# Side-chain replacements in a minibinder against a Fodinibius DinB superfamily protein

Target, a DinB superfamily protein from Fodinibius: MHPDLSLQQIEKQLALVFEGDPWYGPSMRSILTSLDTRFLFKTPAAGVHSIAELLAHILAWRRFAEQQLRGQTGELPEQEETFDWSRFCTDAQKVWPVMLDELRSNQRSLLALLRQYDDTILDQRVHGKPYSYRYLLTGIIQHDLYHFGQIAYIQKILTPEKDRKPVPGLLTYSYRVFPFENLSLLK

Starting minibinder: MSERRRRRLEELERVRALVEEKLADFPDPDEEVVVVRILLALQNPGFDPGTEEEIRALAREVIEAWRRA

Backbone model:
């Protein structure tokens, strides 16, 4: 028995965070399907990324992982410069379905690729990198969560107060979805 | 040509294949749609005065090739 996550568990975590029912709150897909597309390109403040930029950044790292699993070498995503998406795209209603399609397509491809391997891939080194596939793939899960939290927060900030849904309590999320009712975590 | 611009042009050529495949599989020859797919596929987008024009030119080339196929 491995002390670390198996490949199947990593696959389940990728699916859970993206489109499942995680204990900490809504999945990425759930938040994105409630997105007000008027906010797609807006920044909440100077020096803060837009939802579009964060989604593109998430996808860039997911595509790097996909390329590596296909045996293709590629460059790491570059983080020093950002696109101003508003220079290229002016119709969020048209752009948003495309972004969703690319995210969904990548999710399906990534999960399908993982199913072609067994656990032995996890300890193999990513080509040209000092880290393993275990490090990369678990990192993708963490990276998704990190930026997904930023996306959810940006939407809250940009939503007029009269249109905001009540903020779920952090304890309410944990208790409502926590399996086995582990009461020691609540005390 | 600067190293950054050269890297971007090389990346745009790599991205062309991905976008051409997508358009062949899911035909939507709208320039803004193809631009978005290019932007989402870029790993090292870089941002200099020529980048916007290059991305739009690539999108038009891909659409034109698709229409002639």
């Amino acid at each position: 028995m491995h002390p670390d996550l198996s490949l199947q568990q990593i696959e389940k975590q990728l699916a859970l965070v993206f489109e499942g029912d995680p204990w900490y709150g809504p999945s990425m897909r759930s938040i994105l399907t409630s997105l007000d597309t008027r906010f797609l390109f807006k920044t909440p403040a100077a020096g803060v990324h837009s939802i579009a930029e964060l989604l593109a950044h998430i996808l860039a790292w997911r595509r790097f992982a996909e390329q590596q699993l296909r045996g293709q070498t590629g460059e790491l995503p570059e983080q020093e410069e950002t696109f101003d998406w508003s220079r290229f795209c002016t119709d969020a209603q048209k752009v948003w379905p495309v972004m969703l399609d690319e995210l969904r397509s990548n999710q399906r491809s990534l999960l399908a690729l993982l199913r072609q391997y067994d656990d032995t891939i996890l300890d193999q080194r990513v080509h040209g990198k000092p880290y393993s596939y275990r490090y990369l793939l678990t990192g993708i899960i963490q990276h998704d969560l990190y930026h997904f939290g930023q996306i959810a927060y940006i939407q809250k900030i940009l939503t007029p107060e009269k249109d905001r849904k009540p903020v779920p309590g952090l304890l309410t999320y944990s208790y409502r979805v926590f399996p086995f009712e582990n009461l020691s975590l609540l005390k | 040509m600067s190293e950054r611009r050269r890297r971007r042009l090389e990346e745009l050529e790599r991205v062309r294949a991905l976008v051409e495949e997508k358009l062949a599989d899911f035909p939507d020859p709208d320039e803004e749609v193809v631009v978005v797919r290019i932007l989402l596929a870029l790993q090292n987008p870089g941002f200099d005065p020529g980048t916007e024009e290059e991305i739009r030119a690539l999108a038009r080339e891909v659409i034109e090739a698709w229409r002639r196929a």

All structures and binding effects described here are computed estimates that only experiments could confirm.

Mutant 1. The binder received E to N at position 32, L to I at 40 and A to G at 41. This was predicted to be strongly deleterious, so the starting design remained the template, the best design so far. No reliable binding pose emerged. E32 had hydrogen-bonded to the target backbone at T90 and D91, and L40 had nestled among target A56, L59, W85 and M99. Disturbing either, or loosening their helix with glycine, could be responsible.

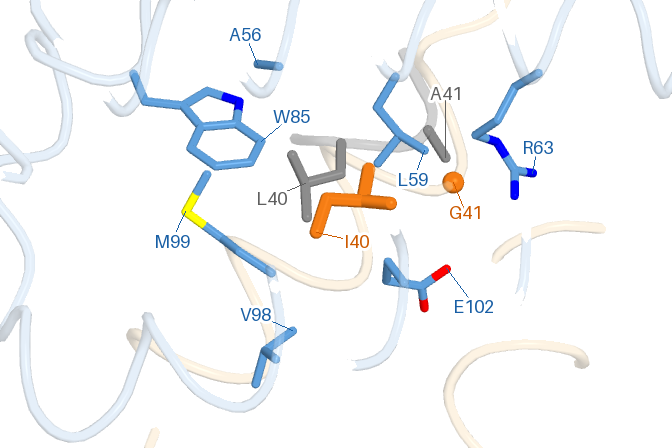
Binder L to I at 40 and A to G at 41 near target A56, L59, R63 and W85, with old side chains gray, new ones orange and target residues blue. Only one of the repeated predictions is pictured each time, with dashes for its possible hydrogen bonds; only those that persist from model to model count as bonds in the text.

Mutant 2. R to H at position 7, in the binder's first helix, weakened the modelled interaction. Histidine, shorter and mostly uncharged, did not keep the arginine's salt bridge to target E78, and the bridge from binder R4 to target E81 also disappeared.

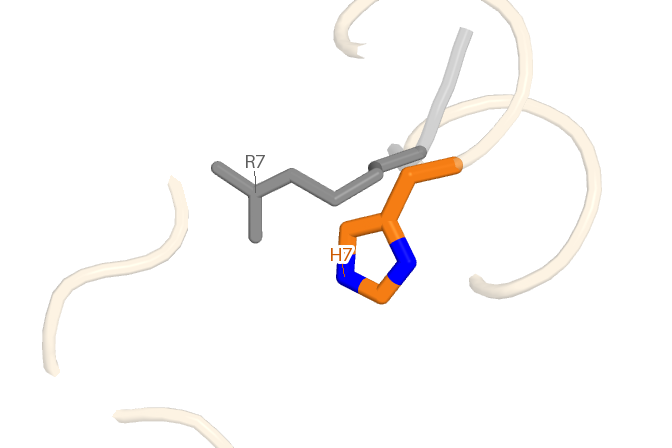
Binder R to H at 7, with the old binder laid onto the new pose and no target residue close enough to draw.

Mutant 3. Combining E to R at position 21, P to L at 45 and E to P at 52 was predicted to be highly beneficial, and all three replacements entered the template. The pose shifted. In the third helix, P52 rested against target R87 and F88, whereas glutamate had touched F88 and formed a salt bridge with R87. Position 45 left target F83 and merely grazed E75, while position 21 had no lasting contact before or after. The gain cannot be assigned to one replacement.

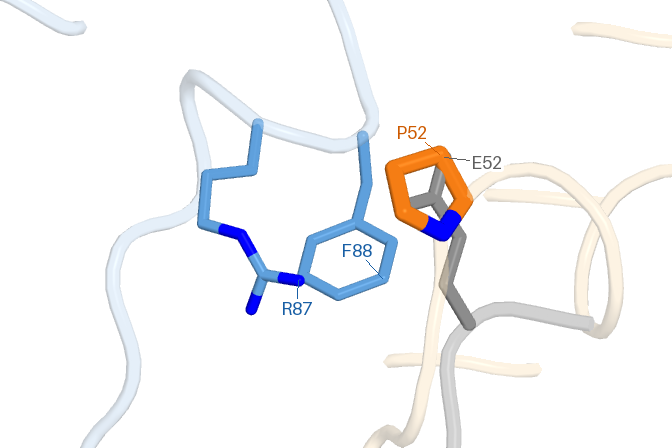
Binder E to P at 52 beside target R87 and F88.

Mutant 4. With D to W at position 30, P to K at 49 and P to I at 52, the binder badly underperformed the template in silico. It found no dependable pose. The replacements removed a salt bridge to target K94 and the prolines lying against target F88, so both charge pairing and ring packing may have suffered.

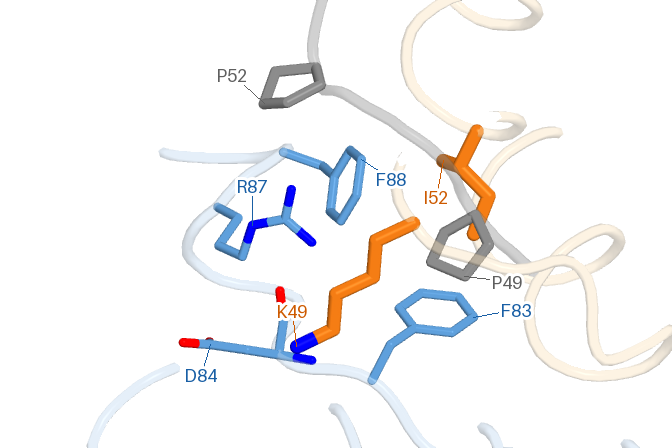
Binder P to K at 49 and P to I at 52 near target F83, R87 and F88, with the mutant laid onto the template's pose.

Mutant 5. The modelled interaction became much weaker after V to S at position 36, L to F at 40 and G to L at 46. The binder could not be placed with confidence. V36 had sat against target W85, V95 and V98, a greasy patch that probably suits serine poorly. The added bulk at 40 or in the loop at 46 may also have interfered.

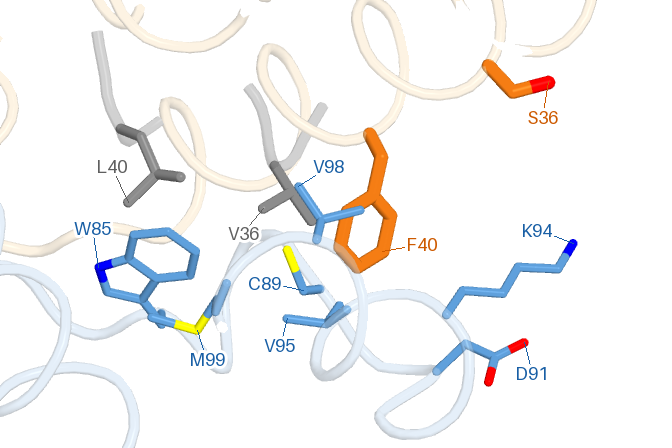
Binder L to F at 40 and V to S at 36 near target W85, V95, V98 and M99, with the mutant laid onto the template's pose.

Mutant 6. L to F at position 39, in the second helix, was predicted to be deleterious. The ring kept leucine's contacts with target F83, W85 and F88 and reached C89, but binder E32 lost its hydrogen bonds to the target backbone. The larger side chain may have nudged the helix out of place.

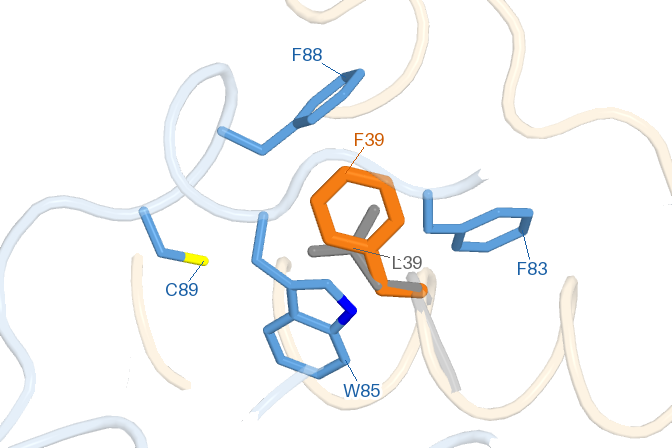
Binder L to F at 39 among target F83, W85, F88 and C89.

Mutant 7. D to W at position 30, Q to P at 43 and G to Y at 50 together fell far below the template in silico. W30 only brushed target K94, losing the salt bridge. P43 gave up glutamine's packing against target A56 and F83, and Y50 lacked glycine's backbone hydrogen bond to target R87. Proline may also have distorted the second helix.

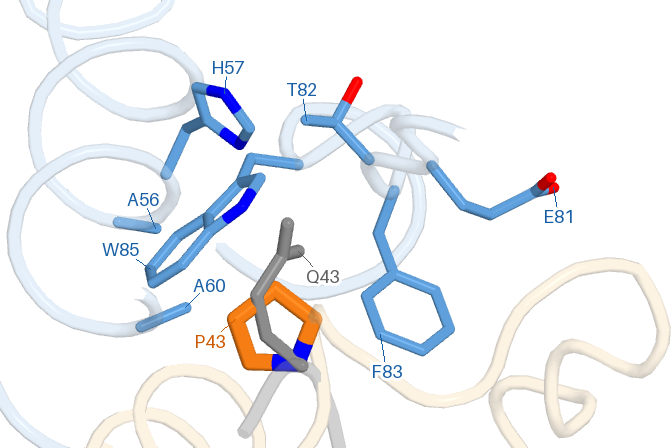
Binder Q to P at 43 near target A56, A60 and F83.

Mutant 8. R to Y at position 37 was predicted to be neutral and was not kept. Arginine had scarcely reached target V98, whereas tyrosine lay against V98 and E102 and hydrogen-bonded to E102. The contacts do not explain why this brought no gain.

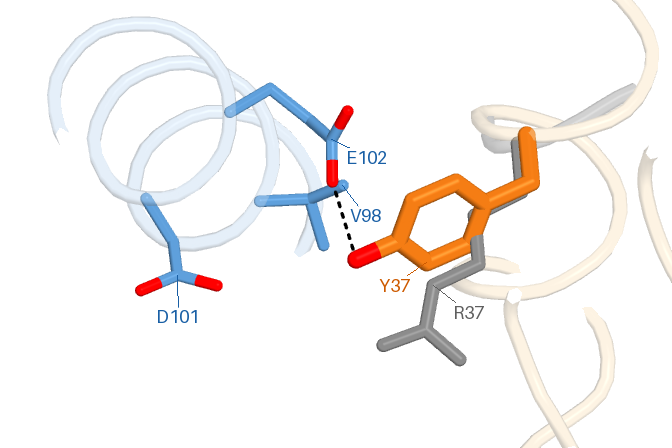
Binder R to Y at 37 beside target V98, D101 and E102.

Mutant 9. A much weaker modelled interaction followed V to L at position 35, G to A at 46 and P to K at 49. No convincing pose remained. V35 and G46 had been marginal contacts, but P49 had lain against target F83 and F88. A charged lysine plausibly suits those rings poorly, although this replacement was never tested alone.

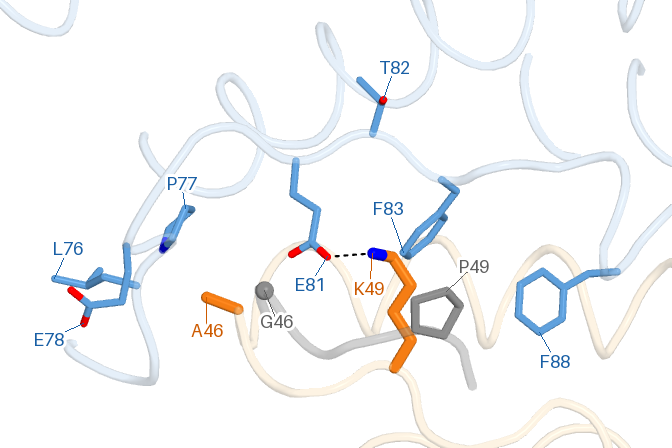
Binder P to K at 49 and G to A at 46 near target P77, F83 and F88.

Mutant 10. L to Y at position 39 was predicted to be strongly deleterious. Tyrosine still met target F83 and W85 but lost F88, while binder E32 let go of target D91 and binder L40 left target A56. As with phenylalanine, the ring seems too bulky, and a hydroxyl in these nonpolar surroundings may add a further cost.

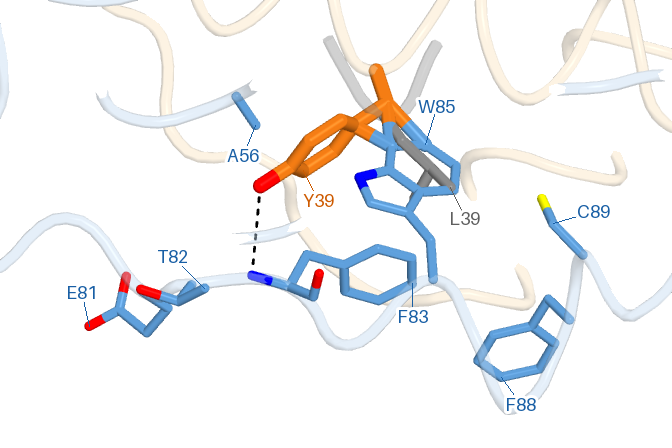
Binder L to Y at 39 among target F83, W85 and F88.

Mutant 11. Carrying V to Y at position 36, the binder outperformed the template in silico and took its place. Tyrosine preserved valine's contacts with target W85, V95 and V98, extended to M99 and E102, and hydrogen-bonded to E102. Binder Q43 also gained a hydrogen bond to the backbone of target E53. Filling this hydrophobic patch while pairing with its polar edge apparently outweighed the loss of binder E32's hydrogen bonds.

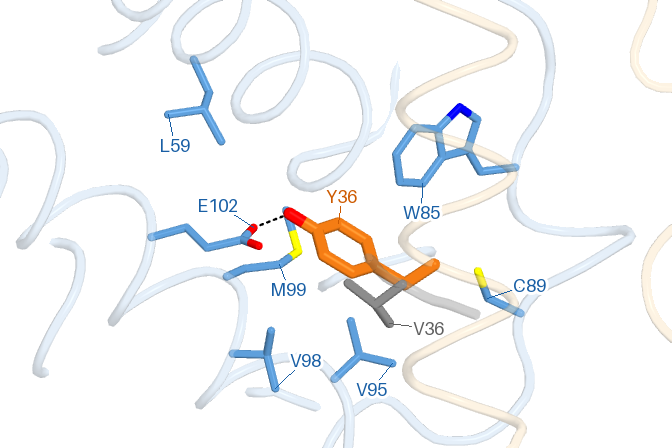
Binder V to Y at 36 among target W85, V95, V98, M99 and E102.

Mutant 12. E to Y at position 32 made the modelled interaction weaker. The ring added target C89 and T90 to glutamate's contacts with D91 and K94, but binder R56 lost its hydrogen bond to the backbone of target F88. Removing a negative charge beside target K94 may also have hurt.

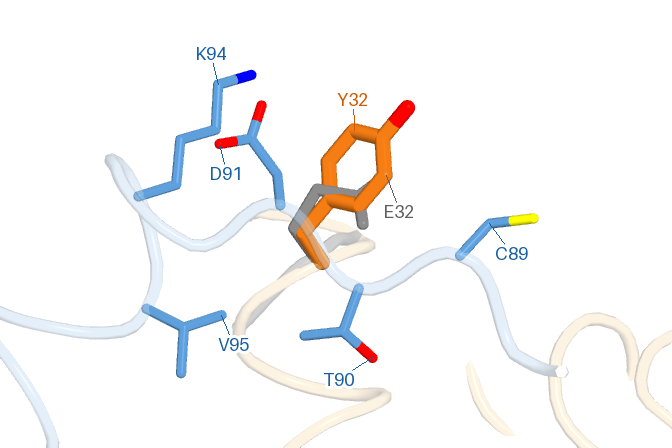
Binder E to Y at 32 beside target C89, T90, D91 and K94.

Mutant 13. The set of L to R at position 9, Q to L at 43 and F to V at 47 underperformed in silico. Position 9 stayed off the interface, and 47 lost a faint contact with target F83. Q43 had hydrogen-bonded to target W85 and the E53 backbone, whereas leucine simply leaned on target A56. That polar loss is a likely, though unisolated, cause.

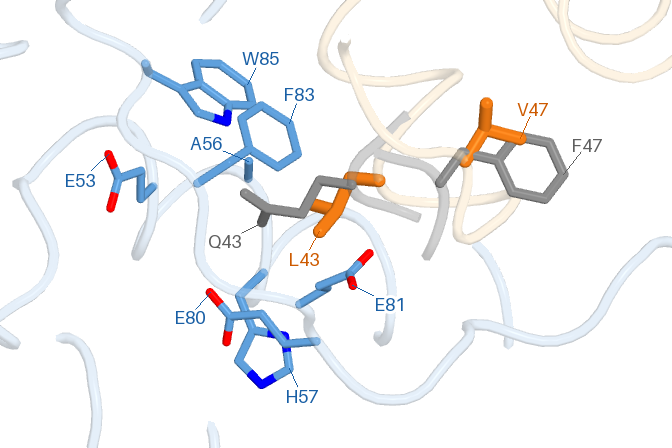
Binder Q to L at 43 and F to V at 47 near target E53, A56, F83 and W85.

Mutant 14. D to E at position 30, E to Y at 32 and R to Y at 37 were jointly predicted to be very deleterious. Despite keeping its charge, E30 lost the salt bridge to target K94, and Y32 no longer touched target D91. Y37 exchanged a salt bridge with target E102 for a hydrogen bond, while binder Y36 stopped packing against E102. The neighbouring tyrosines may have competed.

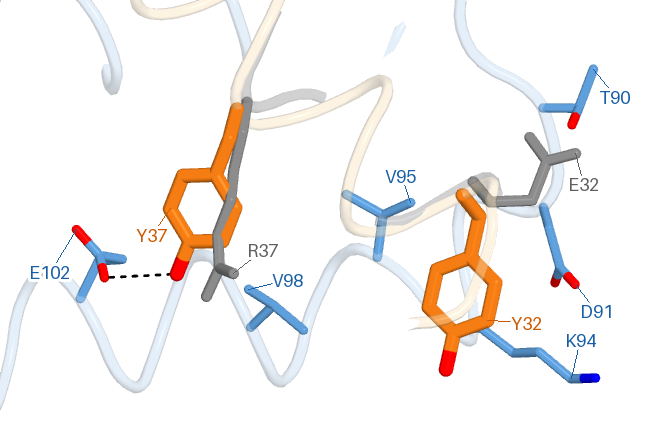
Binder E to Y at 32 and R to Y at 37 near target D91, K94, V98 and E102.

Mutant 15. The modelled interaction weakened with R to K at position 16, D to E at 28 and P to E at 52. The first two positions had little or no target contact. The restored glutamate touched target F88 but lost proline's packing against R87 and did not recover the original salt bridge. This supports a role for P52 without proving it.

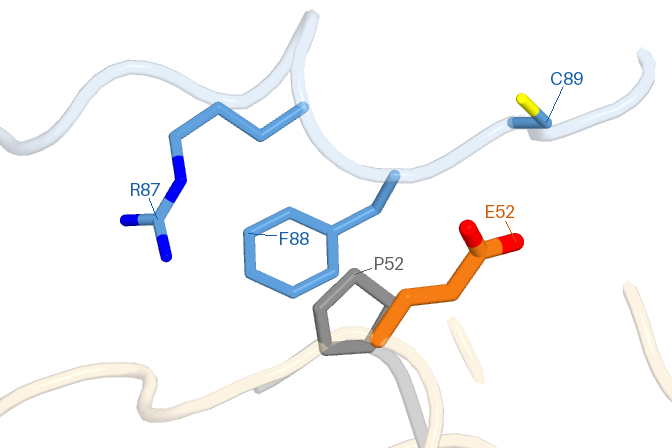
Binder P to E at 52 beside target R87, F88 and C89.

Mutant 16. K to Y at position 22, D to T at 30 and P to L at 49 gave a binder that greatly underperformed in silico. Y22 removed a positive charge near target R63, but binder R37 approached that arginine instead. T30 touched target K94 without a salt bridge. L49 still met target F83 and F88, yet binder L39 and L42 lost F83, suggesting a wider disturbance of packing.

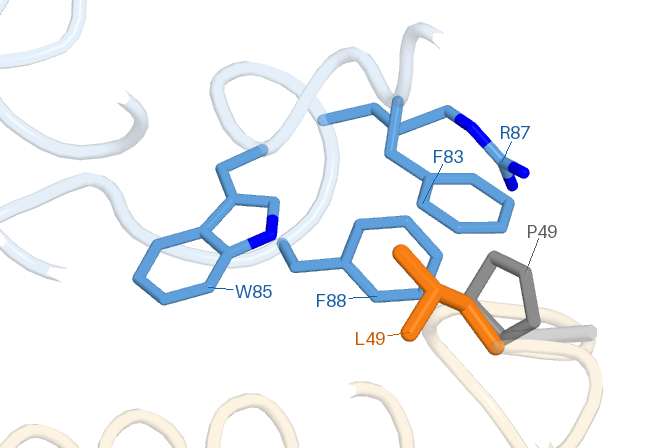
Binder P to L at 49 near target F83, W85, R87 and F88.

Mutant 17. L to W at position 39, P to V at 49 and P to I at 52 were predicted to be severely deleterious together. W39 left target F83, W85 and C89 for E53 and A56, keeping only F88. V49 lost the target altogether, and I52 lost target R87. The result fits the poor tolerance for rings at 39, though losing the prolines may have contributed.

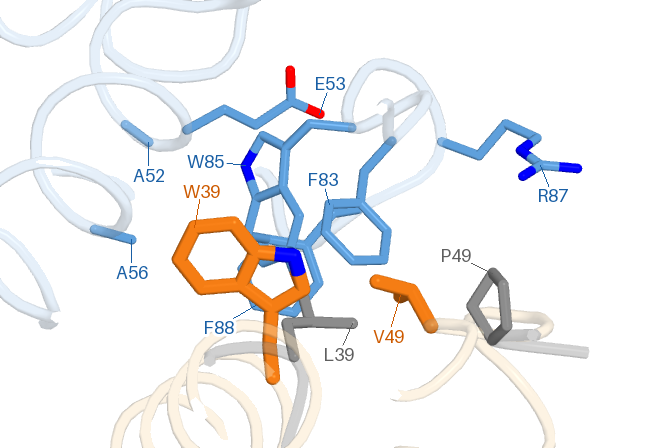
Binder L to W at 39 and P to V at 49 near target E53, A56, F83, W85 and F88.

The best design was mutant 11, with a confidently modelled interface and far stronger predicted binding than the start. It carried E to R at position 21, V to Y at 36, P to L at 45 and E to P at 52.

Final sequence: MSERRRRRLEELERVRALVERKLADFPDPDEEVVVYRILLALQNLGFDPGTPEEIRALAREVIEAWRRA

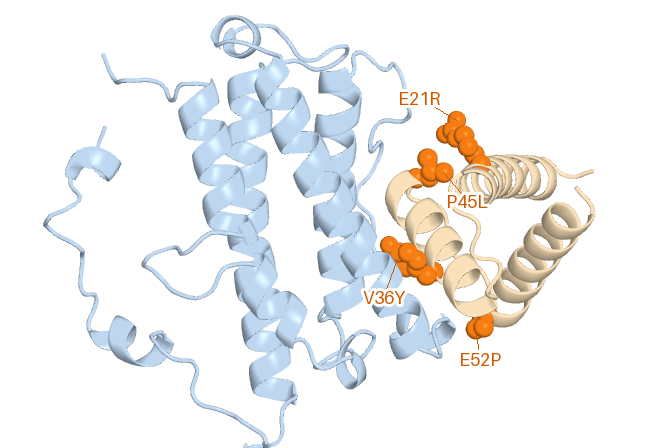
The final complex, with the target pale blue, the binder pale orange and the side chains that differ from the start as orange spheres.

For this target, the predictions favor a helix that covers the hydrophobic surface around W85 with carefully sized side chains. Binder position 36 suits tyrosine, which reaches target V95, V98 and M99 and hydrogen-bonds to E102. Position 39 suits leucine among target F83, W85 and F88, where aromatic replacements fared worse. Evidence from combined replacements also supports keeping L40 against target A56 and W85, a hydrogen-bonding glutamine at 43, and compact P49, G50 and P52 by target F83, R87 and F88. At the rim, the models favor acidic D30 and E32 beside target K94. They argue against rings at 32 and 39, lysine at 49 and proline at 43, and against assuming that extra contacts alone will strengthen predicted binding.